Q: A histidine sits on a loop of HyCI, the hydrogenase 3 maturation endopeptidase, near a helix bearing greasy side chains. That site is the target for a 64-residue minibinder.

Target: MIDFDSLLKGKTVVVGIGNPLREDDYIGCYIAENLKDTVVSFNVEVNPEVFIDDIVNENPDTIIIFDAADFGGRPGEVRLIEEGNIDRFTLSSHTIPISFFIHLLKMKTSADIYIIGIQPESTGYREGLSGIVRKTGVDILKRIKKSIKQ

Starting binder: MTQEEFERRVERLHKQWVYARGKAYEAEARGDKEAEEFFERRMEEVNREFKRLVAKYEAELAAQ

A model of the two together, with the target as the first chain:
Amino acid sequence: MIDFDSLLKGKTVVVGIGNPLREDDYIGCYIAENLKDTVVSFNVEVNPEVFIDDIVNENPDTIIIFDAADFGGRPGEVRLIEEGNIDRFTLSSHTIPISFFIHLLKMKTSADIYIIGIQPESTGYREGLSGIVRKTGVDILKRIKKSIKQ
Amino acid sequence: MTQEEFERRVERLHKQWVYARGKAYEAEARGDKEAEEFFERRMEEVNREFKRLVAKYEAELAAQ
């Protein structure tokens, strides 16, 4: 269970990584898109390194990265993932590894960086989140919006 | 190694990765599948080298 009150400290930037064409691999992008009116958020899809300067120029205190991750959990399970494990759990093989992206960020910002993985149900070539993962996305949005309102 | 040397090596690997991605993209656009696959393999090699570099640096920090 993620405690967003403890994570959302100072100026927070959200980064959504994912692939819109691969079902639940879209979940990070979905979250980032639906937070754009609430916090500074970047839907970076499969190109997070392109956004490094934009992210840094926001002068964040906290960066939260959302991505689909196969950590052997139940579909829709949410986990805060240690940086050392993130590359083992990521689904995309055609992007820069998230650990590489994080090290590039650390060279330019002192923000705290958190990685939140969502266990997919399916990742076939089709647009749209599974019902289970979409429910998780909606719950995450509600929790983040509630935390920020306080 | 020093933090400064580590960062220089990370940046060098990033440049190599970006170069390979650009070449893979150019090859894809012209339909040259052999070149595309070559540069995709190069990207994977850079990613592996990056992982080794991070593991080495973190081990050195832990030993201090």

Where do the two meet?

A: Every structure and outcome here is computed, with nothing measured in a lab. Binder helix 1 runs past the target's Met107, Leu104, Phe100, Ile96 and Thr95, and its Arg21 forms a salt bridge with target Glu49. Helix 2 rests on target Pro97, Phe100 and His103. The loop histidine is His94.

Q: Is the R21Q, N47W variant worse at binding than the current lead, our starting design?

A: No, it is predicted to be about equivalent, so the lead stays. Glutamine lacks the charge for the Glu49 salt bridge, and tryptophan replaces binder Asn47 beside target Pro97. The variant's placement is uncertain, leaving the tie unexplained.

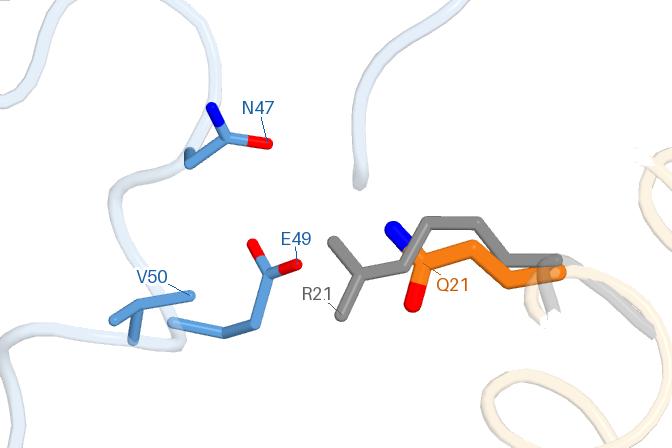
R21Q laid onto the earlier pose, with the old side chain gray, the new one orange, and target Asn47, Glu49 and Val50 blue. Throughout, dashed lines are the polar contacts of just the one model drawn; some don't hold up in repeat predictions, and the text doesn't count them.

Q: Tell me whether V46A with F50Y leaves binding better or worse.

A: Worse, by prediction. On helix 2, Val46 grazes target Phe100, while Phe50 lies against Ser99, Phe100 and His103. A smaller side chain or an added hydroxyl could spoil that packing, but no reliable pose emerges.

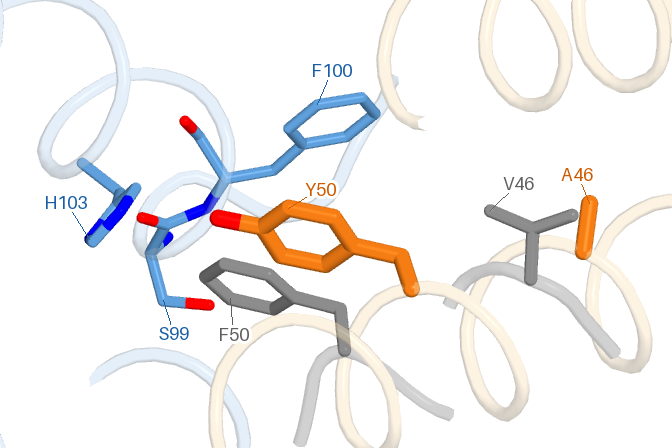
F50Y and V46A near target Ser99, Phe100 and His103.

Q: How should R21W with K51R rank against the current lead?

A: Below it in predicted binding. Tryptophan cannot keep the salt bridge to Glu49, while arginine preserves the charge of binder Lys51 beside target Asp87. The new contacts are unclear, so neither change takes the blame alone.

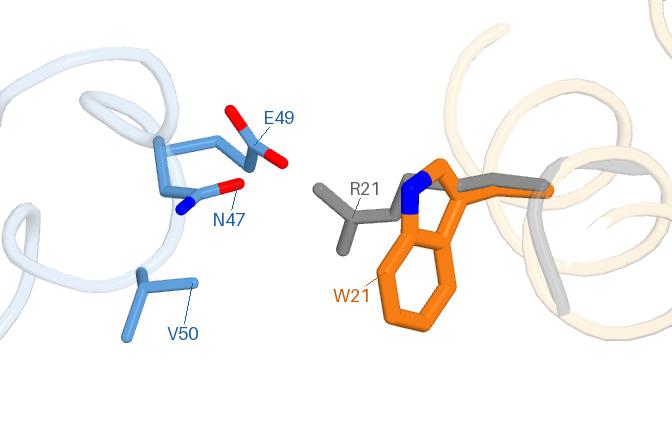
R21W laid onto the earlier pose, near target Asn47, Glu49 and Val50.

Q: Is the interaction likely to be reinforced by L13K and V46Y?

A: No, it is expected to weaken. Both original binder residues just brush target Phe100. Charge or bulk may be unwelcome beside that ring, though the model cannot place the variant.

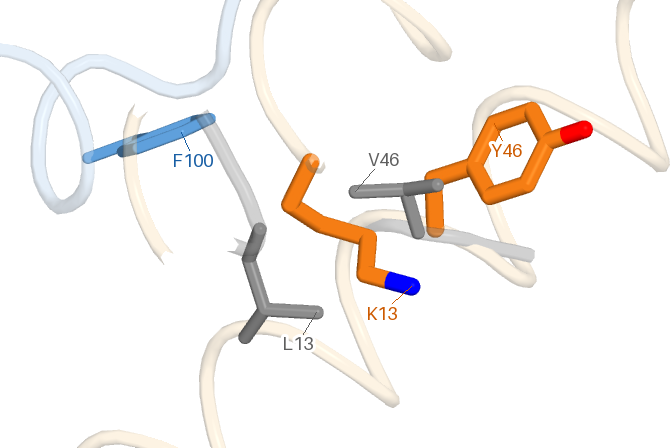
L13K and V46Y beside target Phe100.

Q: Classify the effect of V10I with E40K on binding.

A: About unchanged in the prediction, and neither is kept. Binder Val10 leans on target Met107, and isoleucine is similarly greasy. Glu40 hardly reaches His94, so its charge may matter little in this design. The pose is uncertain.

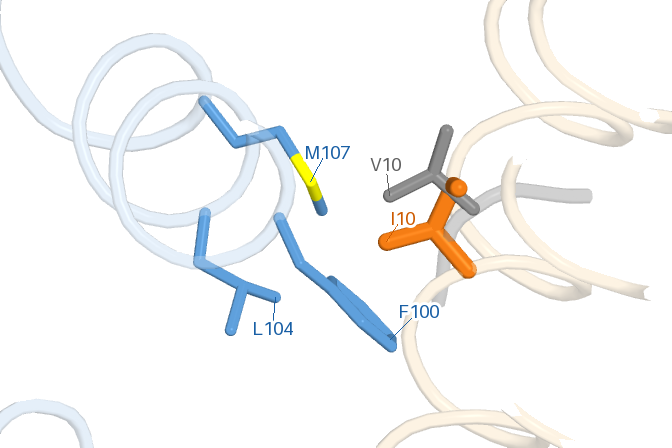
V10I near target Phe100, Leu104 and Met107.

Q: Is the F6Y, H14L variant worse than the current lead?

A: No, it is predicted to bind far better, and becomes the lead. On helix 1, Phe6 has no steady partner, whereas Tyr6 packs against and hydrogen-bonds to target His103. Leu14 keeps the histidine's contacts with Phe100 and Leu104 and also touches Glu49, while binder Lys51 leaves Asp87. Leucine plausibly suits this greasy patch better, but the credit belongs to the pair.

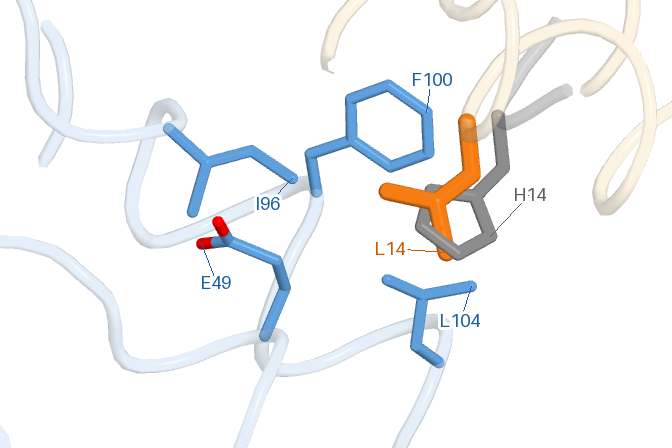
H14L among target Glu49, Ile96, Phe100 and Leu104.

Q: Do Y25R and R48E leave binding better or worse?

A: Better, as modelled, and both carry forward. Binder Tyr25 simply rests on target His94. Arg25 keeps that contact and hydrogen-bonds to the target's Asn47 and the backbone of its Val46 and His94. Binder Glu28 and Glu36 also engage His94. Position 48 makes no steady contact either way, so arginine's long reach and hydrogen-bond donors are the likelier cause.

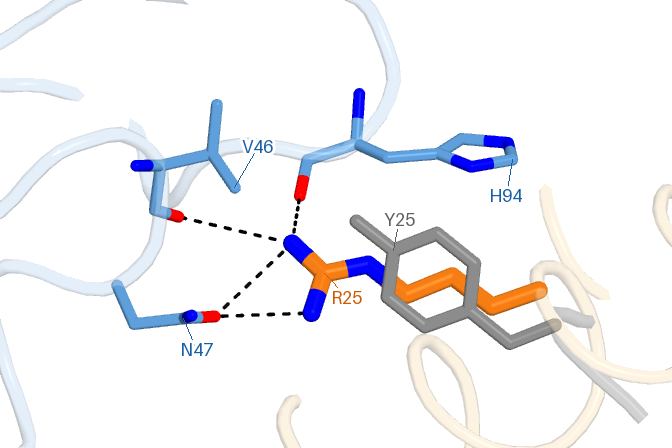
Y25R with target Val46, Asn47 and His94.

Q: Where does E11D with F50Y rank?

A: Far below the lead, computationally, with no dependable pose. Binder Glu11 only skims Met107, while Phe50 sits against Phe100 and His103. Both trials containing F50Y lose, which suggests its hydroxyl fits poorly, though it never appears alone.

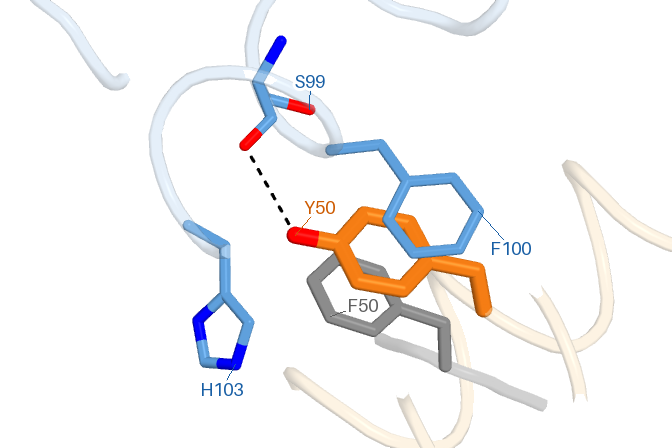
F50Y near target Ser99, Phe100 and His103.

Q: Are L14H and R25Y likely to reinforce the interaction?

A: No, they are predicted to undermine it severely. Both restore starting residues, putting a polar ring back by target Leu104 and removing the arginine that bonds to the loops. The pose becomes uncertain. Evidently the retained Tyr6 and Glu48 cannot compensate.

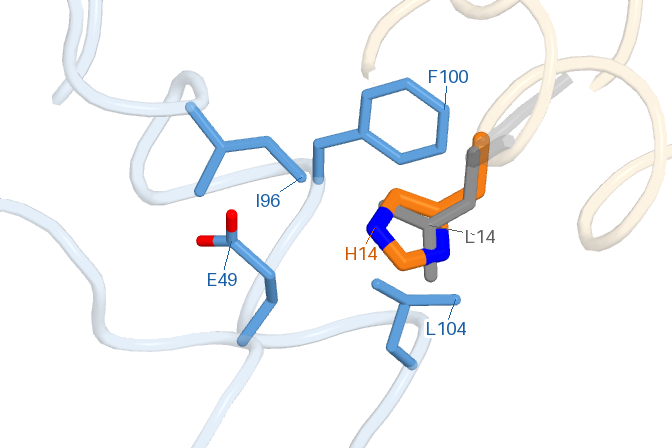
L14H among target Glu49, Ile96, Phe100 and Leu104.

Q: Classify the effect of L14K with R21Y.

A: Predicted binding is greatly decreased. In the lead, Arg21 pairs with Glu49, hydrogen-bonds to target Asn47 and lies against His94. Tyrosine gives up its charge, while lysine brings one to the patch at Leu104. Either could hurt, and no clear pose separates them.

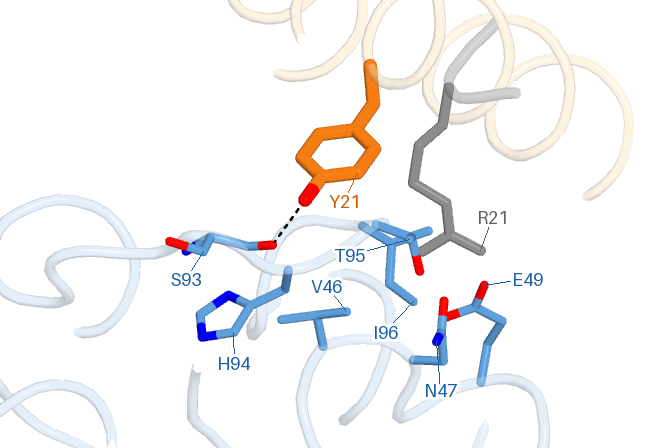
R21Y near target Asn47, Glu49 and His94.

Q: Is the V10N, L14M variant worse than the lead?

A: Yes, far worse in the prediction. Asparagine puts a polar amide where valine meets target Met107. Methionine stays greasy but may fit against Leu104 less snugly than branched leucine. Both ideas are inferences, since the binder's position is unresolved.

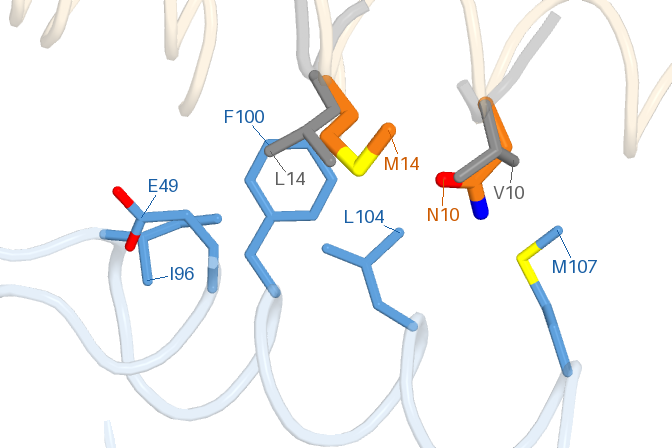
L14M and V10N near target Phe100, Leu104 and Met107.

Q: Tell me whether R21H with E28R helps or hurts binding.

A: It is computed to hurt greatly. Histidine is shorter than arginine and mostly neutral, probably a poor partner for Glu49. E28R also reverses a binder charge beside His94. The new contacts cannot be read reliably.

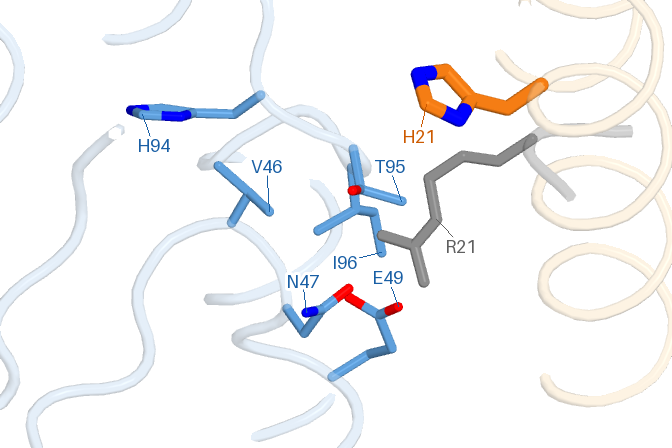
R21H near target Asn47, Glu49 and His94.

Q: How should R21L with K51R be ranked?

A: Far below the lead in modelled binding. Leu21 still touches His94 but loses the bonds to target Glu49 and Asn47. Binder Arg25 also loses its hold on the target backbone, and Trp17 leaves Phe100. Arg51 gains a salt bridge to Asp87, which does not make up the difference. Arg21 may therefore help seat its neighbors.

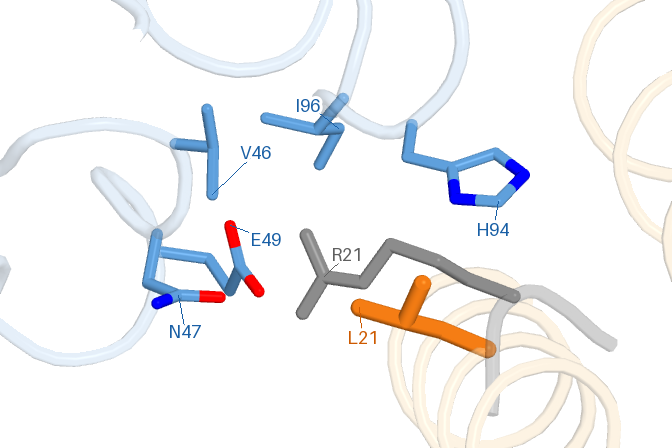
R21L near target Asn47, Glu49 and His94.

Q: Is the interaction likely to be reinforced by E11Y and W17F?

A: Yes, it is expected to strengthen, and this becomes the lead. Where Glu11 skims Met107, Tyr11 lays a ring against both Met107 and Leu104. Phe17 keeps tryptophan's contacts with target Thr95, Ile96 and Pro97 but gives up Phe100. Binder Val18 now meets Glu49, and Arg21 meets Thr95. Broader nonpolar cover and closer seating could both contribute.

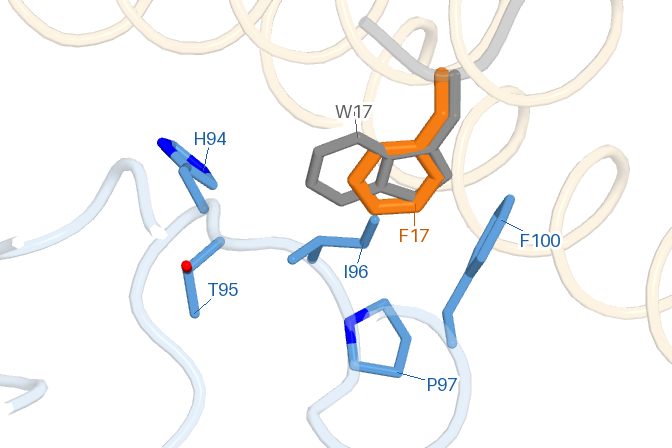
W17F beside target Thr95, Ile96, Pro97 and Phe100.

Q: Classify the effect of A24H with R25S.

A: A large predicted decrease. His24 touches target His94, as alanine does, but Ser25 holds no steady contact, probably being too short to reach the loops. Binder Glu28 and Glu36 lose contacts with His94 too.

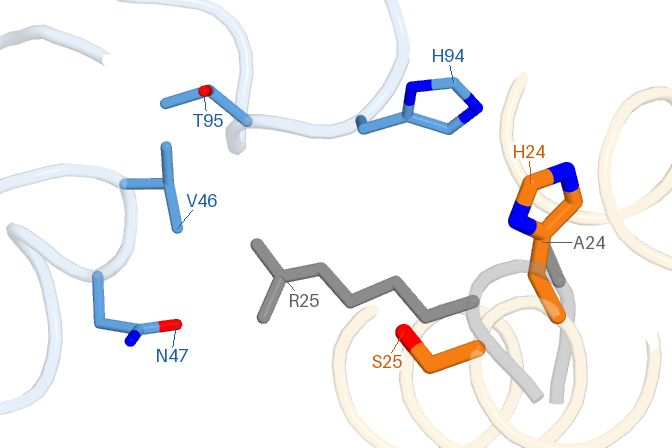
R25S and A24H near target Val46, Asn47 and His94.

Q: Is the E7R, F17P variant worse than the lead?

A: Yes, it is predicted to be far worse, and cannot be placed with confidence. Binder Glu7 lies against Met107, and arginine reverses its charge. Proline removes the ring covering target Thr95, Ile96 and Pro97, and may also distort helix 1.

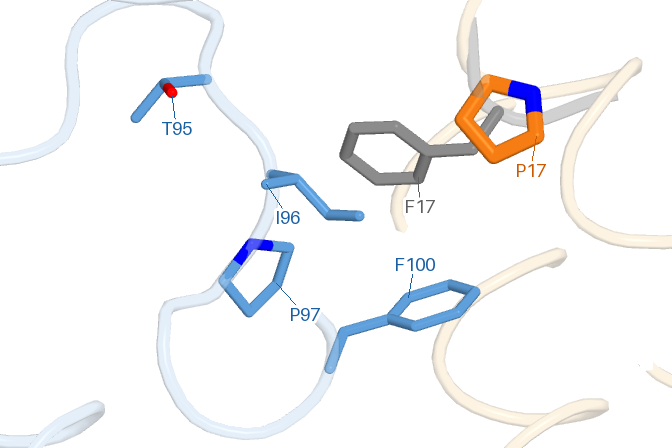
F17P laid onto the earlier pose, near target Thr95, Ile96 and Pro97.

Q: Do Y6F and R25W leave binding better or worse?

A: Much worse, as computed. Phe6 touches target His103 without tyrosine's hydrogen bond. Trp25 rests on target Val46 and His94 but makes none of arginine's hydrogen bonds. Packing alone seems a poor substitute, though the loss cannot be split between the changes.

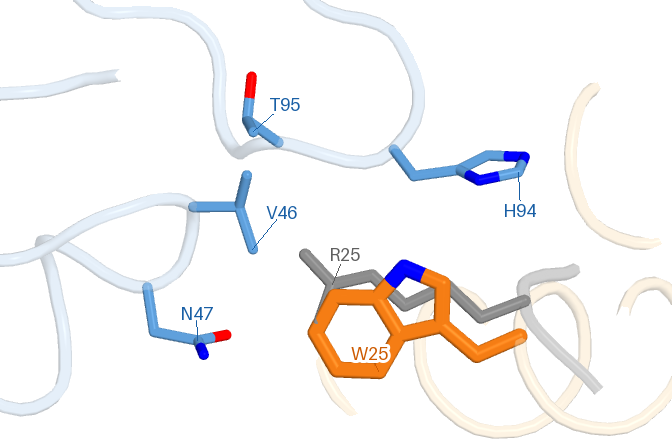
R25W near target Val46, Asn47 and His94.

Q: Where does R25E with N47D rank?

A: Below the lead in predicted binding. Glu25 touches His94 but cannot donate hydrogen bonds to the loops, and binder Glu28 lets go of His94. The binder's Asp47 stays on Pro97 but sits near the like charge of target Asp87. A salt bridge from Lys51 to Asp87 does not rescue the variant.

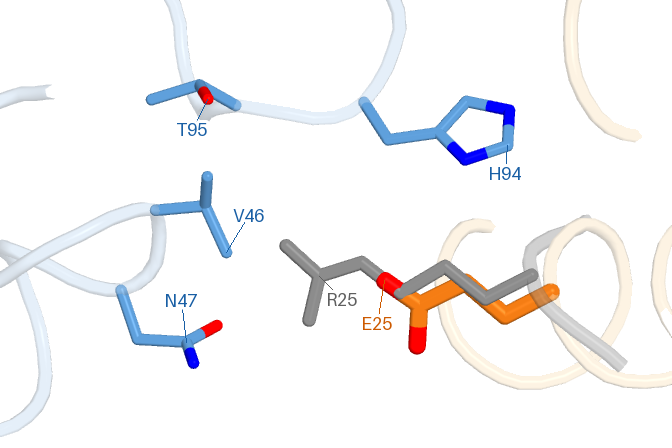
R25E near target Val46, Asn47 and His94.

Q: Which design is best overall?

A: The one carrying F6Y, E11Y, H14L, W17F, Y25R and R48E. It has a confidently modelled interface and is predicted to bind far better than the start.

Final binder: MTQEEYERRVYRLLKQFVYARGKAREAEARGDKEAEEFFERRMEEVNEEFKRLVAKYEAELAAQ

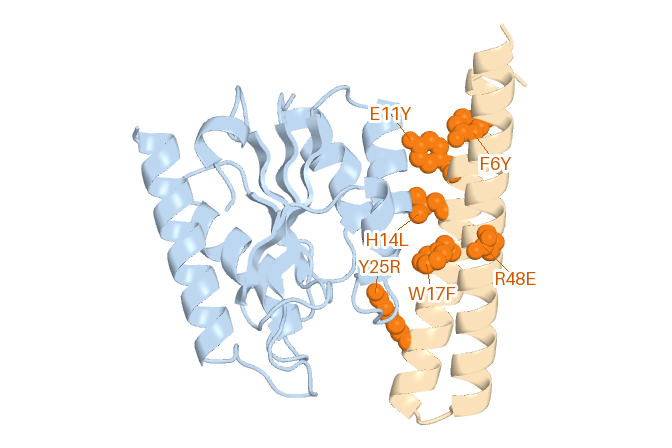
The final complex, with the target pale blue, the binder pale orange and the changed side chains as orange spheres.

Q: What does this target want from a binder?

A: The predictions favor arginines at binder positions 21 and 25, the first pairing with target Glu49 and the second hydrogen-bonding to the backbone at target Val46 and His94. Both also reach target Asn47, while binder Glu28, Glu36 and Glu40 hydrogen-bond to His94.

Along the target's helix, they favor nonpolar cover from binder Val10, Tyr11, Leu14 and Phe50, with Tyr6 bonding to His103. Phe17 covers the loop from Thr95 to Pro97.

They argue against replacing either arginine in the finished interface, and against polar residues at 10 or 14, tyrosine at 50, proline within helix 1, and acid near target Asp87. Since every change comes paired with another, each single preference remains an inference.